# Mutating a minibinder against a DinB family protein

The starting design is an 89-residue minibinder set against a largely helical face of its target, a DinB family protein from Bacteroidota.

Target sequence: MLKEISKKQLTELKKILDQVKDSDYSKTIDVLENGTLGRHVRHILEFYECLFISNEGDTICYDDRKRNLLLEGNVRFACDYIDEISDQIDKIEINKRLLLKSKYEGSEVIMETSLFREITYNIEHTVHHLAIIRIAISSELKYIDLSQTFGFADSTVQFLKSQTVSV

Starting design: DDDDDDDDKNSPKFKKLKKKAVKILKEALEGDDDFEVVDAYMDLKLRNSSNGYDRAFTLIFKKKGSDEPEQFNVAFDKDDNPMLPEVKR

Computed backbone of the complex, before any changes:
Amino acid sequence: MLKEISKKQLTELKKILDQVKDSDYSKTIDVLENGTLGRHVRHILEFYECLFISNEGDTICYDDRKRNLLLEGNVRFACDYIDEISDQIDKIEINKRLLLKSKYEGSEVIMETSLFREITYNIEHTVHHLAIIRIAISSELKYIDLSQTFGFADSTVQFLKSQTVSV
Amino acid sequence: DDDDDDDDKNSPKFKKLKKKAVKILKEALEGDDDFEVVDAYMDLKLRNSSNGYDRAFTLIFKKKGSDEPEQFNVAFDKDDNPMLPEVKR
């Protein structure tokens, strides 16, 4: 179930990106304070990447994540990256024990976590960016077809469905 | 397929791609040849890419007289040919 939620979010993102004109992926958007769609997509993908790049044993540090600006500037590259991330998620079978390193001013905190806990974090982090993308598309890229539930958390979707027709 | 072992910074694949990326960066900085590469890394291998990408390679570099690191990315195909050689910023 956890893997299916992650993969569904990434599939919905890719459906959006398949419609995006290449020039609009890197277009500055006023409602995003001159940010771009590409910046938000890069953040989603780089956070997931932290789960799959084996570089220093079993420690994850999102603050030290490797940046890849091609994810921000090249929508076709980003789409292929989504496919690879989805394939990696699909291969997960074991809730591996991990360490999470968080950095803040003047110190590091290291705590125990697990792969499934970090997938859960990535689901919530992804929803955050999908909601921002939804706003940008609805405001300035209206040629892109959005599902009614794109960019909403599942709890919000269930709440909205419970209010249909009675009001 | 032995590509997963190629992520090692001492591997022949890593050294080959780094050399190619540094050459492309030098060409992109034609008015500023003096820089220091301070980090380099390969990204995820894209095993089923429909657009022909195999993986990206990233250089982190500093221009002479600057403390600010900059990033340069090159996408390579499965034959180690560059696909996106340009520096954007």

A long binder loop supplies most of the contacts. Its L44, L46 and Y53 cover a patch around target F77 and Y81, while its S49, S50 and N51 hydrogen-bond to target D80. From the neighboring strands, binder Y41 and Q71 reach the target backbone around R67. All structures and binding effects here are computed, not measured.

Each design is compared with the parent sequence, meaning the best design so far. Its mutations are discarded unless it becomes the new parent.

## K45H+T58Y

Problem: Is predicted binding lower or higher after K45H+T58Y?

Solution: Much lower. Binder K45 only brushes target E84, as T58 does target R67, yet the mutant has no reliable pose. Tyrosine may be too bulky for the strand site, but such light contacts explain little.

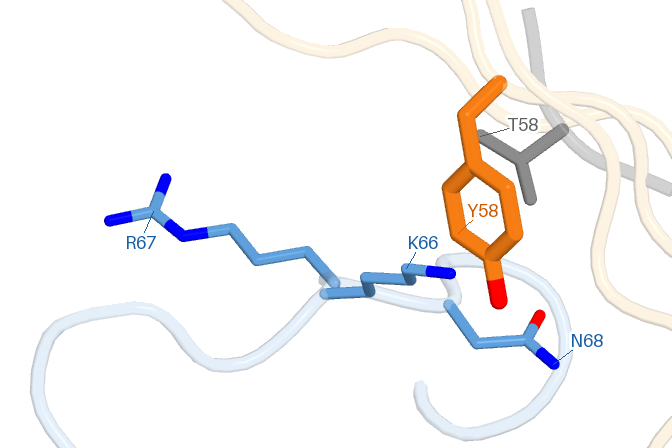
T58Y near target K66, R67 and N68, with the old side chain gray, the new one orange and target residues blue. Only one of the repeated predictions is pictured each time, with dashes for its possible hydrogen bonds; the description keeps to bonds found in a majority of the models.

## N51Y+T58S

Problem: Does N51Y+T58S belong in the stronger, weaker or unchanged bin for predicted binding?

Solution: Weaker, by far. Binder N51 hydrogen-bonds to target D80 and the R76 backbone, while T58 is peripheral. The mutant cannot be placed with confidence, and either mutation could be responsible.

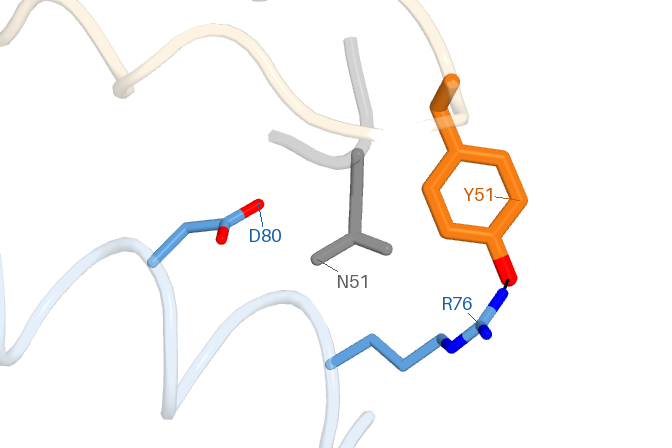
N51Y beside target R76 and D80.

## L44D+R47L

Problem: Would the L44D+R47L variant be expected to lose grip on the target?

Solution: Yes, its predicted grip loosens greatly. Binder L44 rests against target E49 and Y81, and the R47 backbone bonds to target E84. Aspartate puts a negative charge near target E49, which may be why no dependable pose emerges.

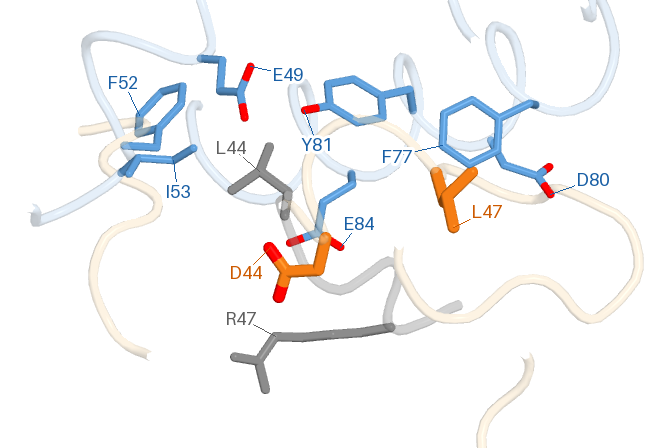
L44D+R47L laid onto the parent's pose, near target E49, Y81 and E84.

## Y53K+A56S

Problem: Is Y53K+A56S predicted to improve, impair or maintain binding?

Solution: It likely impairs it severely. Binder Y53 and A56 both touch target F77, and Y53 also meets target R76 and hydrogen-bonds to N74. Lysine removes the ring and brings positive charge toward that arginine, a plausible reason the mutant's placement is uncertain.

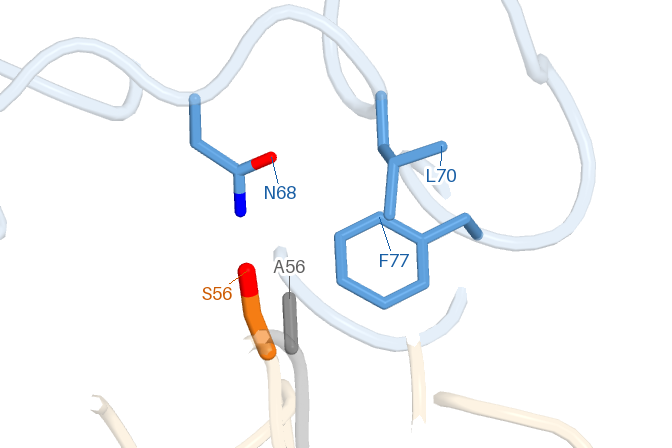
A56S laid onto the parent's pose, near target N68, L70 and F77.

## L44A+L84A

Problem: Is modelled binding lower or higher after L44A+L84A?

Solution: Far lower, with no convincing pose. Binder L84 has no steady target contact, so suspicion falls on L44A: alanine is probably too short to replace leucine against target E49 and Y81.

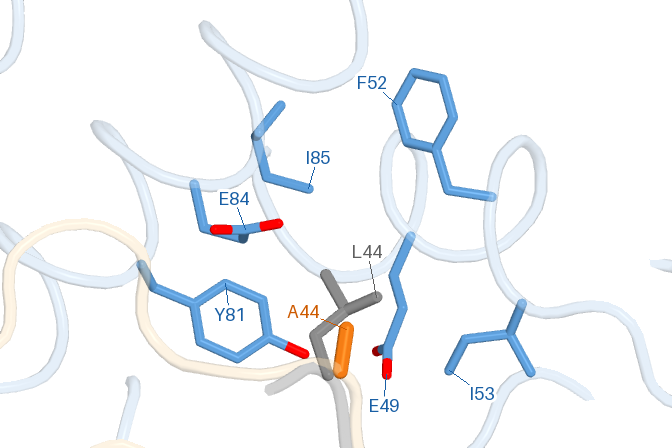
L44A laid onto the parent's pose, facing target E49, F52 and Y81.

## Y53S+T58E

Problem: Which prediction fits Y53S+T58E: stronger binder, weaker binder or no change?

Solution: A much weaker binder, whose position is unresolved. Serine probably cannot span target N74, R76 and F77 as binder Y53 does, although the new charge at binder position 58 may also contribute.

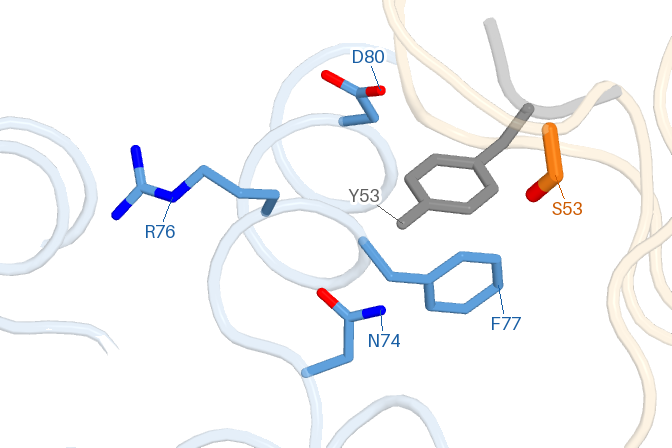
Y53S laid onto the parent's pose, near target N74, R76 and F77.

## Y41F+S49Q

Problem: Would Y41F+S49Q loosen the binder's predicted grip?

Solution: Yes, sharply, leaving no trustworthy pose. Binder Y41 lies against target K66 and hydrogen-bonds to the R67 backbone, while binder S49 bonds to target D80. Both mutations remove a hydroxyl group, so either bond may be the costly loss.

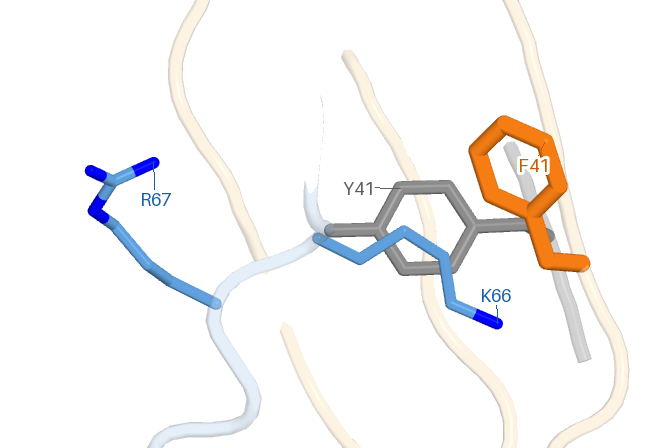
Y41F beside target K66 and R67.

## K45P+N51Y

Problem: Should we expect K45P+N51Y to improve, impair or maintain binding?

Solution: It likely improves it, and this design becomes the parent sequence. Binder Y51 gives up asparagine's side-chain hydrogen bonds but lies across target R76, C79 and D80, keeping its backbone bond to D80. The binder's S50 backbone also bonds to D80, and its A75 meets target F77. P45, like the lysine, only grazes target E84.

N51Y fares badly alongside T58S, so perhaps T58S is harmful, or proline shapes the loop to accommodate tyrosine.

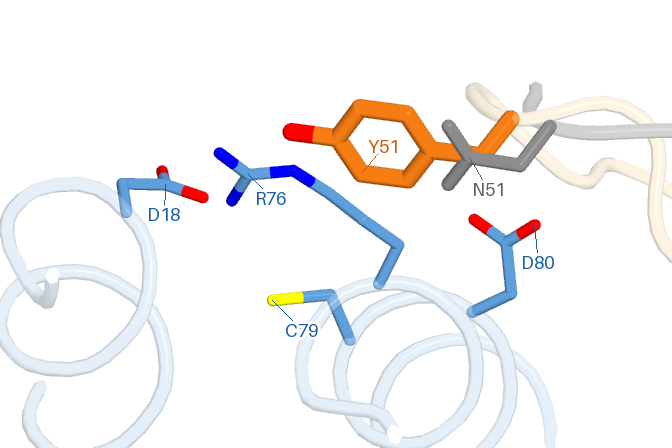
N51Y among target D18, R76, C79 and D80.

## G52K+Y53I

Problem: Is computed binding lower or higher after G52K+Y53I?

Solution: Much lower, and no clear pose survives. The binder loses the tyrosine that contacts target N74, R76, F77 and D80. Its G52 scarcely reaches D80, but glycine may permit a turn that lysine resists.

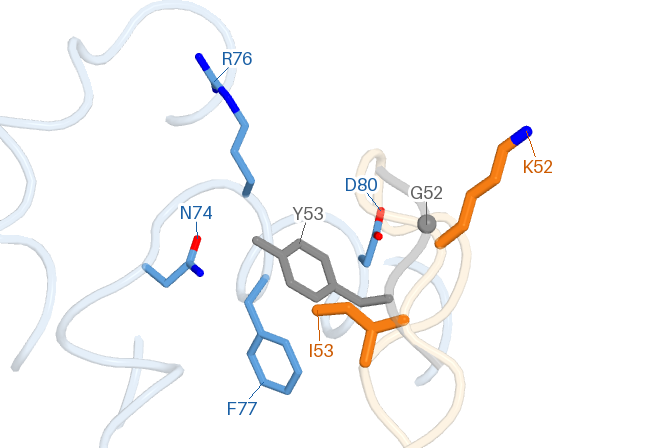
G52K+Y53I laid onto the parent's pose, near target N74, R76, F77 and D80.

## L46E+S49R

Problem: Does L46E+S49R sort as stronger, weaker or unchanged in predicted binding?

Solution: Far weaker, without a reliable placement. Binder L46 nestles among target F77, D80, Y81 and E84, and binder S49 leans on D80. Burying glutamate between two acids probably costs more than arginine could recover.

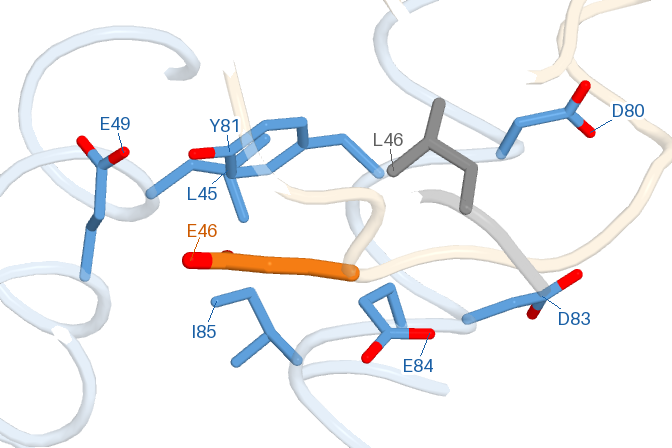
L46E laid onto the parent's pose, near target D80, Y81 and E84.

## N48H+Y51N

Problem: Would an N48H+Y51N variant be expected to lose grip?

Solution: Yes, its modelled grip loosens greatly. Binder H48 gains a hydrogen bond to target D87, and N51 makes one to target D80. However, the tyrosine's packing disappears, along with the binder's S50 backbone bond and the contact between its Y53 and target R76. This suggests that Y51 helps seat the surrounding loop.

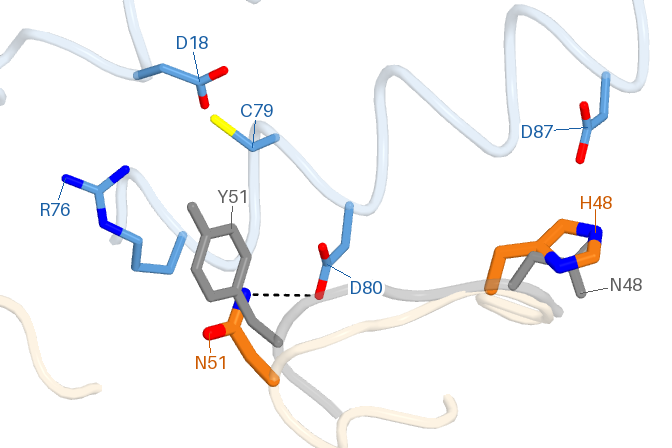
N48H+Y51N with target R76, C79, D80 and D87.

## D43G+L46I

Problem: Does D43G+L46I improve, impair or maintain predicted binding?

Solution: It likely improves it, and both mutations join the parent sequence. Glycine sacrifices binder D43's hydrogen bond to target N68 but removes a negative charge near target E49. Binder L44 now reaches target F52 and makes a backbone bond to Y81, though binder A75 leaves target F77. I46 keeps leucine's partners. Relief of repulsion is a plausible cause, but neither mutation is tested alone.

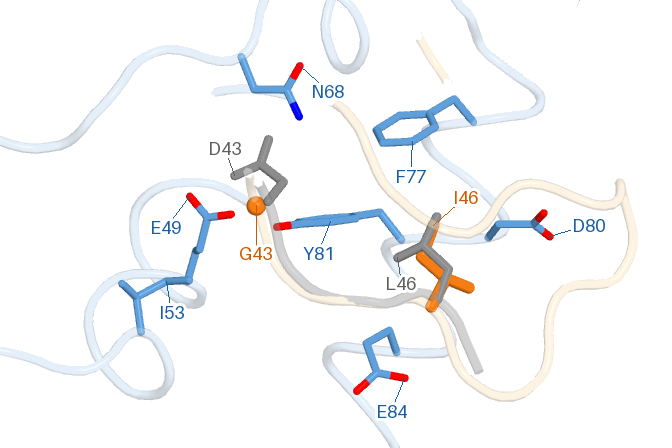
D43G+L46I with target E49, N68, F77 and Y81.

## Y41Q+L44M

Problem: Is predicted binding lower or higher after Y41Q+L44M?

Solution: Far lower. Binder Q41 still touches target K66 but lacks the bond to R67. Binder M44 reaches target I85, loses F52 and I53, and shifts its backbone bond from Y81 to E49. Binder I46, Y51 and Y53 also shed contacts, suggesting a poorer loop fit despite gains around target K66.

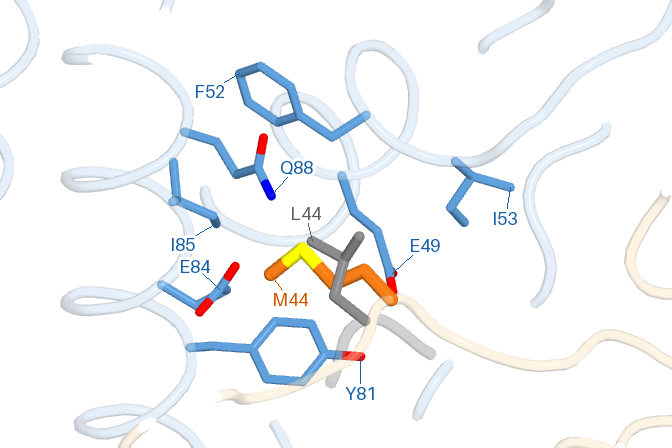
L44M among target E49, F52, I53, Y81 and I85.

## R47Y+S50Y

Problem: Is R47Y+S50Y modelled as a stronger binder, a weaker binder or no change?

Solution: A much weaker binder. The backbones of binder R47 and S50 bond to target E84 and D80 respectively, whereas the tyrosines merely skim those residues. Binder D39 loses its salt bridge to target K66, and L44 leaves target F52. These losses seem to outweigh removing a positive charge near target K91.

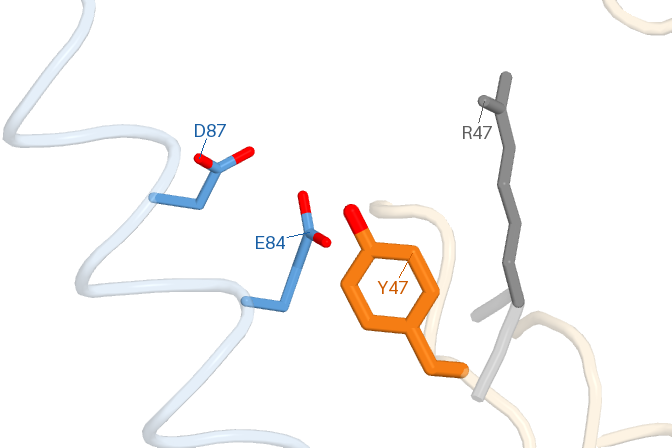
R47Y near target E84 and D87, with the parent laid onto the new pose.

## P45R+A56S+L84S

Problem: Would P45R+A56S+L84S cost the binder any predicted grip?

Solution: No, its predicted grip tightens, and this becomes the parent sequence. Binder S56 keeps alanine's contact with target F77 and adds a hydrogen bond to N68. Binder R45 and S84 only brush target E84 and L70 respectively, and I46 loses contact with E84. The new bond is the most visible explanation, though the credit cannot be divided. It also points to Y53K as the likelier problem in Y53K+A56S.

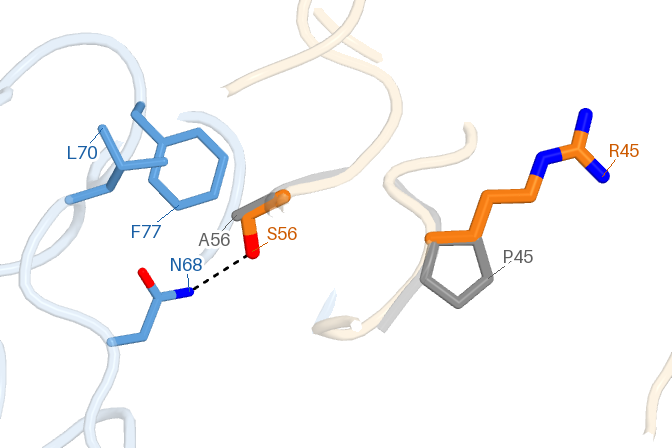
A56S and P45R, shown with target N68, L70 and F77.

## L44K+V74I

Problem: Is L44K+V74I expected to improve, impair or maintain binding?

Solution: It likely impairs it badly. Binder L44 contacts target E49, F52, I53, Y81, E84 and I85, but lysine keeps only E84, suggesting that its charge suits this largely hydrophobic pocket poorly. New backbone bonds to target D80 do not make up the loss. Binder position 74 hardly reaches target L70 with either side chain.

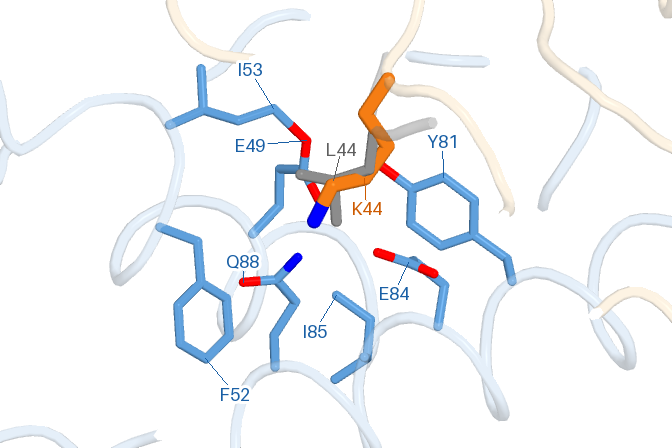
L44K with target F52, I53, Y81, E84 and I85.

## F72I+E86V

Problem: Is computed binding lower or higher after F72I+E86V?

Solution: Neither; it is essentially the same, and the parent sequence stays. Binder position 72 has no steady target contact before or after, and E86V gives up only a glancing touch on target G73. Binder Q71 loses its bonds to the target backbone while N48 gains one to target D87, changes that may offset each other.

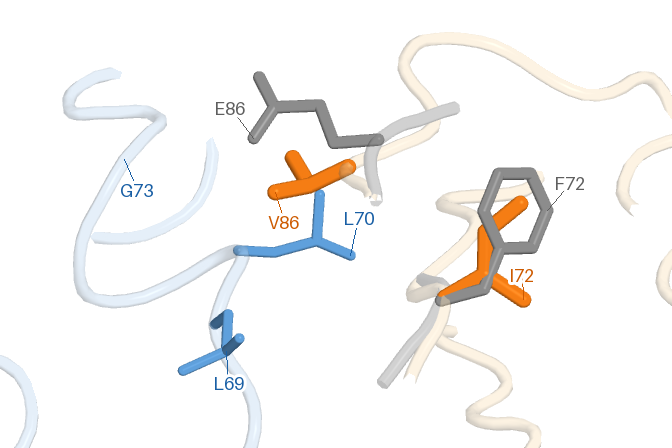
F72I+E86V with target L69, L70 and G73.

## What this target wants from a binder

The best design carries D43G+K45R+L46I+N51Y+A56S+L84S. It is predicted to bind far better than the start, with a confidently modelled interface.

Final design: DDDDDDDDKNSPKFKKLKKKAVKILKEALEGDDDFEVVDAYMGLRIRNSSYGYDRSFTLIFKKKGSDEPEQFNVAFDKDDNPMSPEVKR

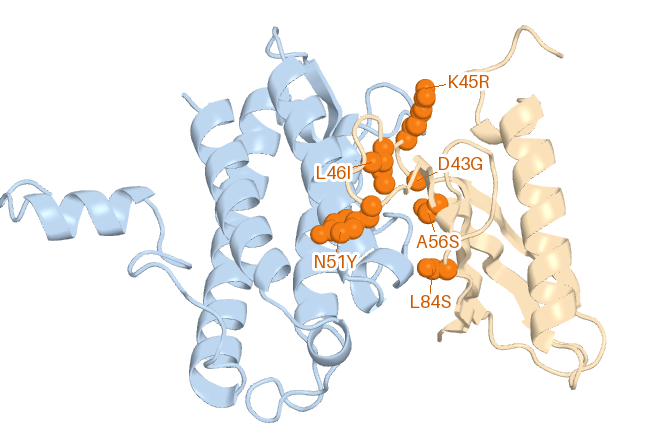
The final complex, with the target pale blue, the binder pale orange and side chains that differ from the start as orange spheres.

The predictions favor a loop that lays hydrophobic side chains around target F77 and Y81. On the binder, that means leucine at 44, isoleucine or leucine at 46, and tyrosines at 51 and 53 against target R76. The backbone at binder positions 47, 50 and 51 adds hydrogen bonds to target E84 and D80.

Around this core, the favored binder has glycine at 43 and a small hydroxyl side chain at 56 to reach target N68. It keeps Y41 for the target's R67 backbone and D39 for a salt bridge to target K66.

The predictions argue against charge or a different shape at binder position 44, an acid at 46, removing the ring at 53, and bulky residues at 49 or 50. Every design replacing Y41 or T58 also fares poorly. Because the mutations always come in groups, these preferences for single positions remain inferences.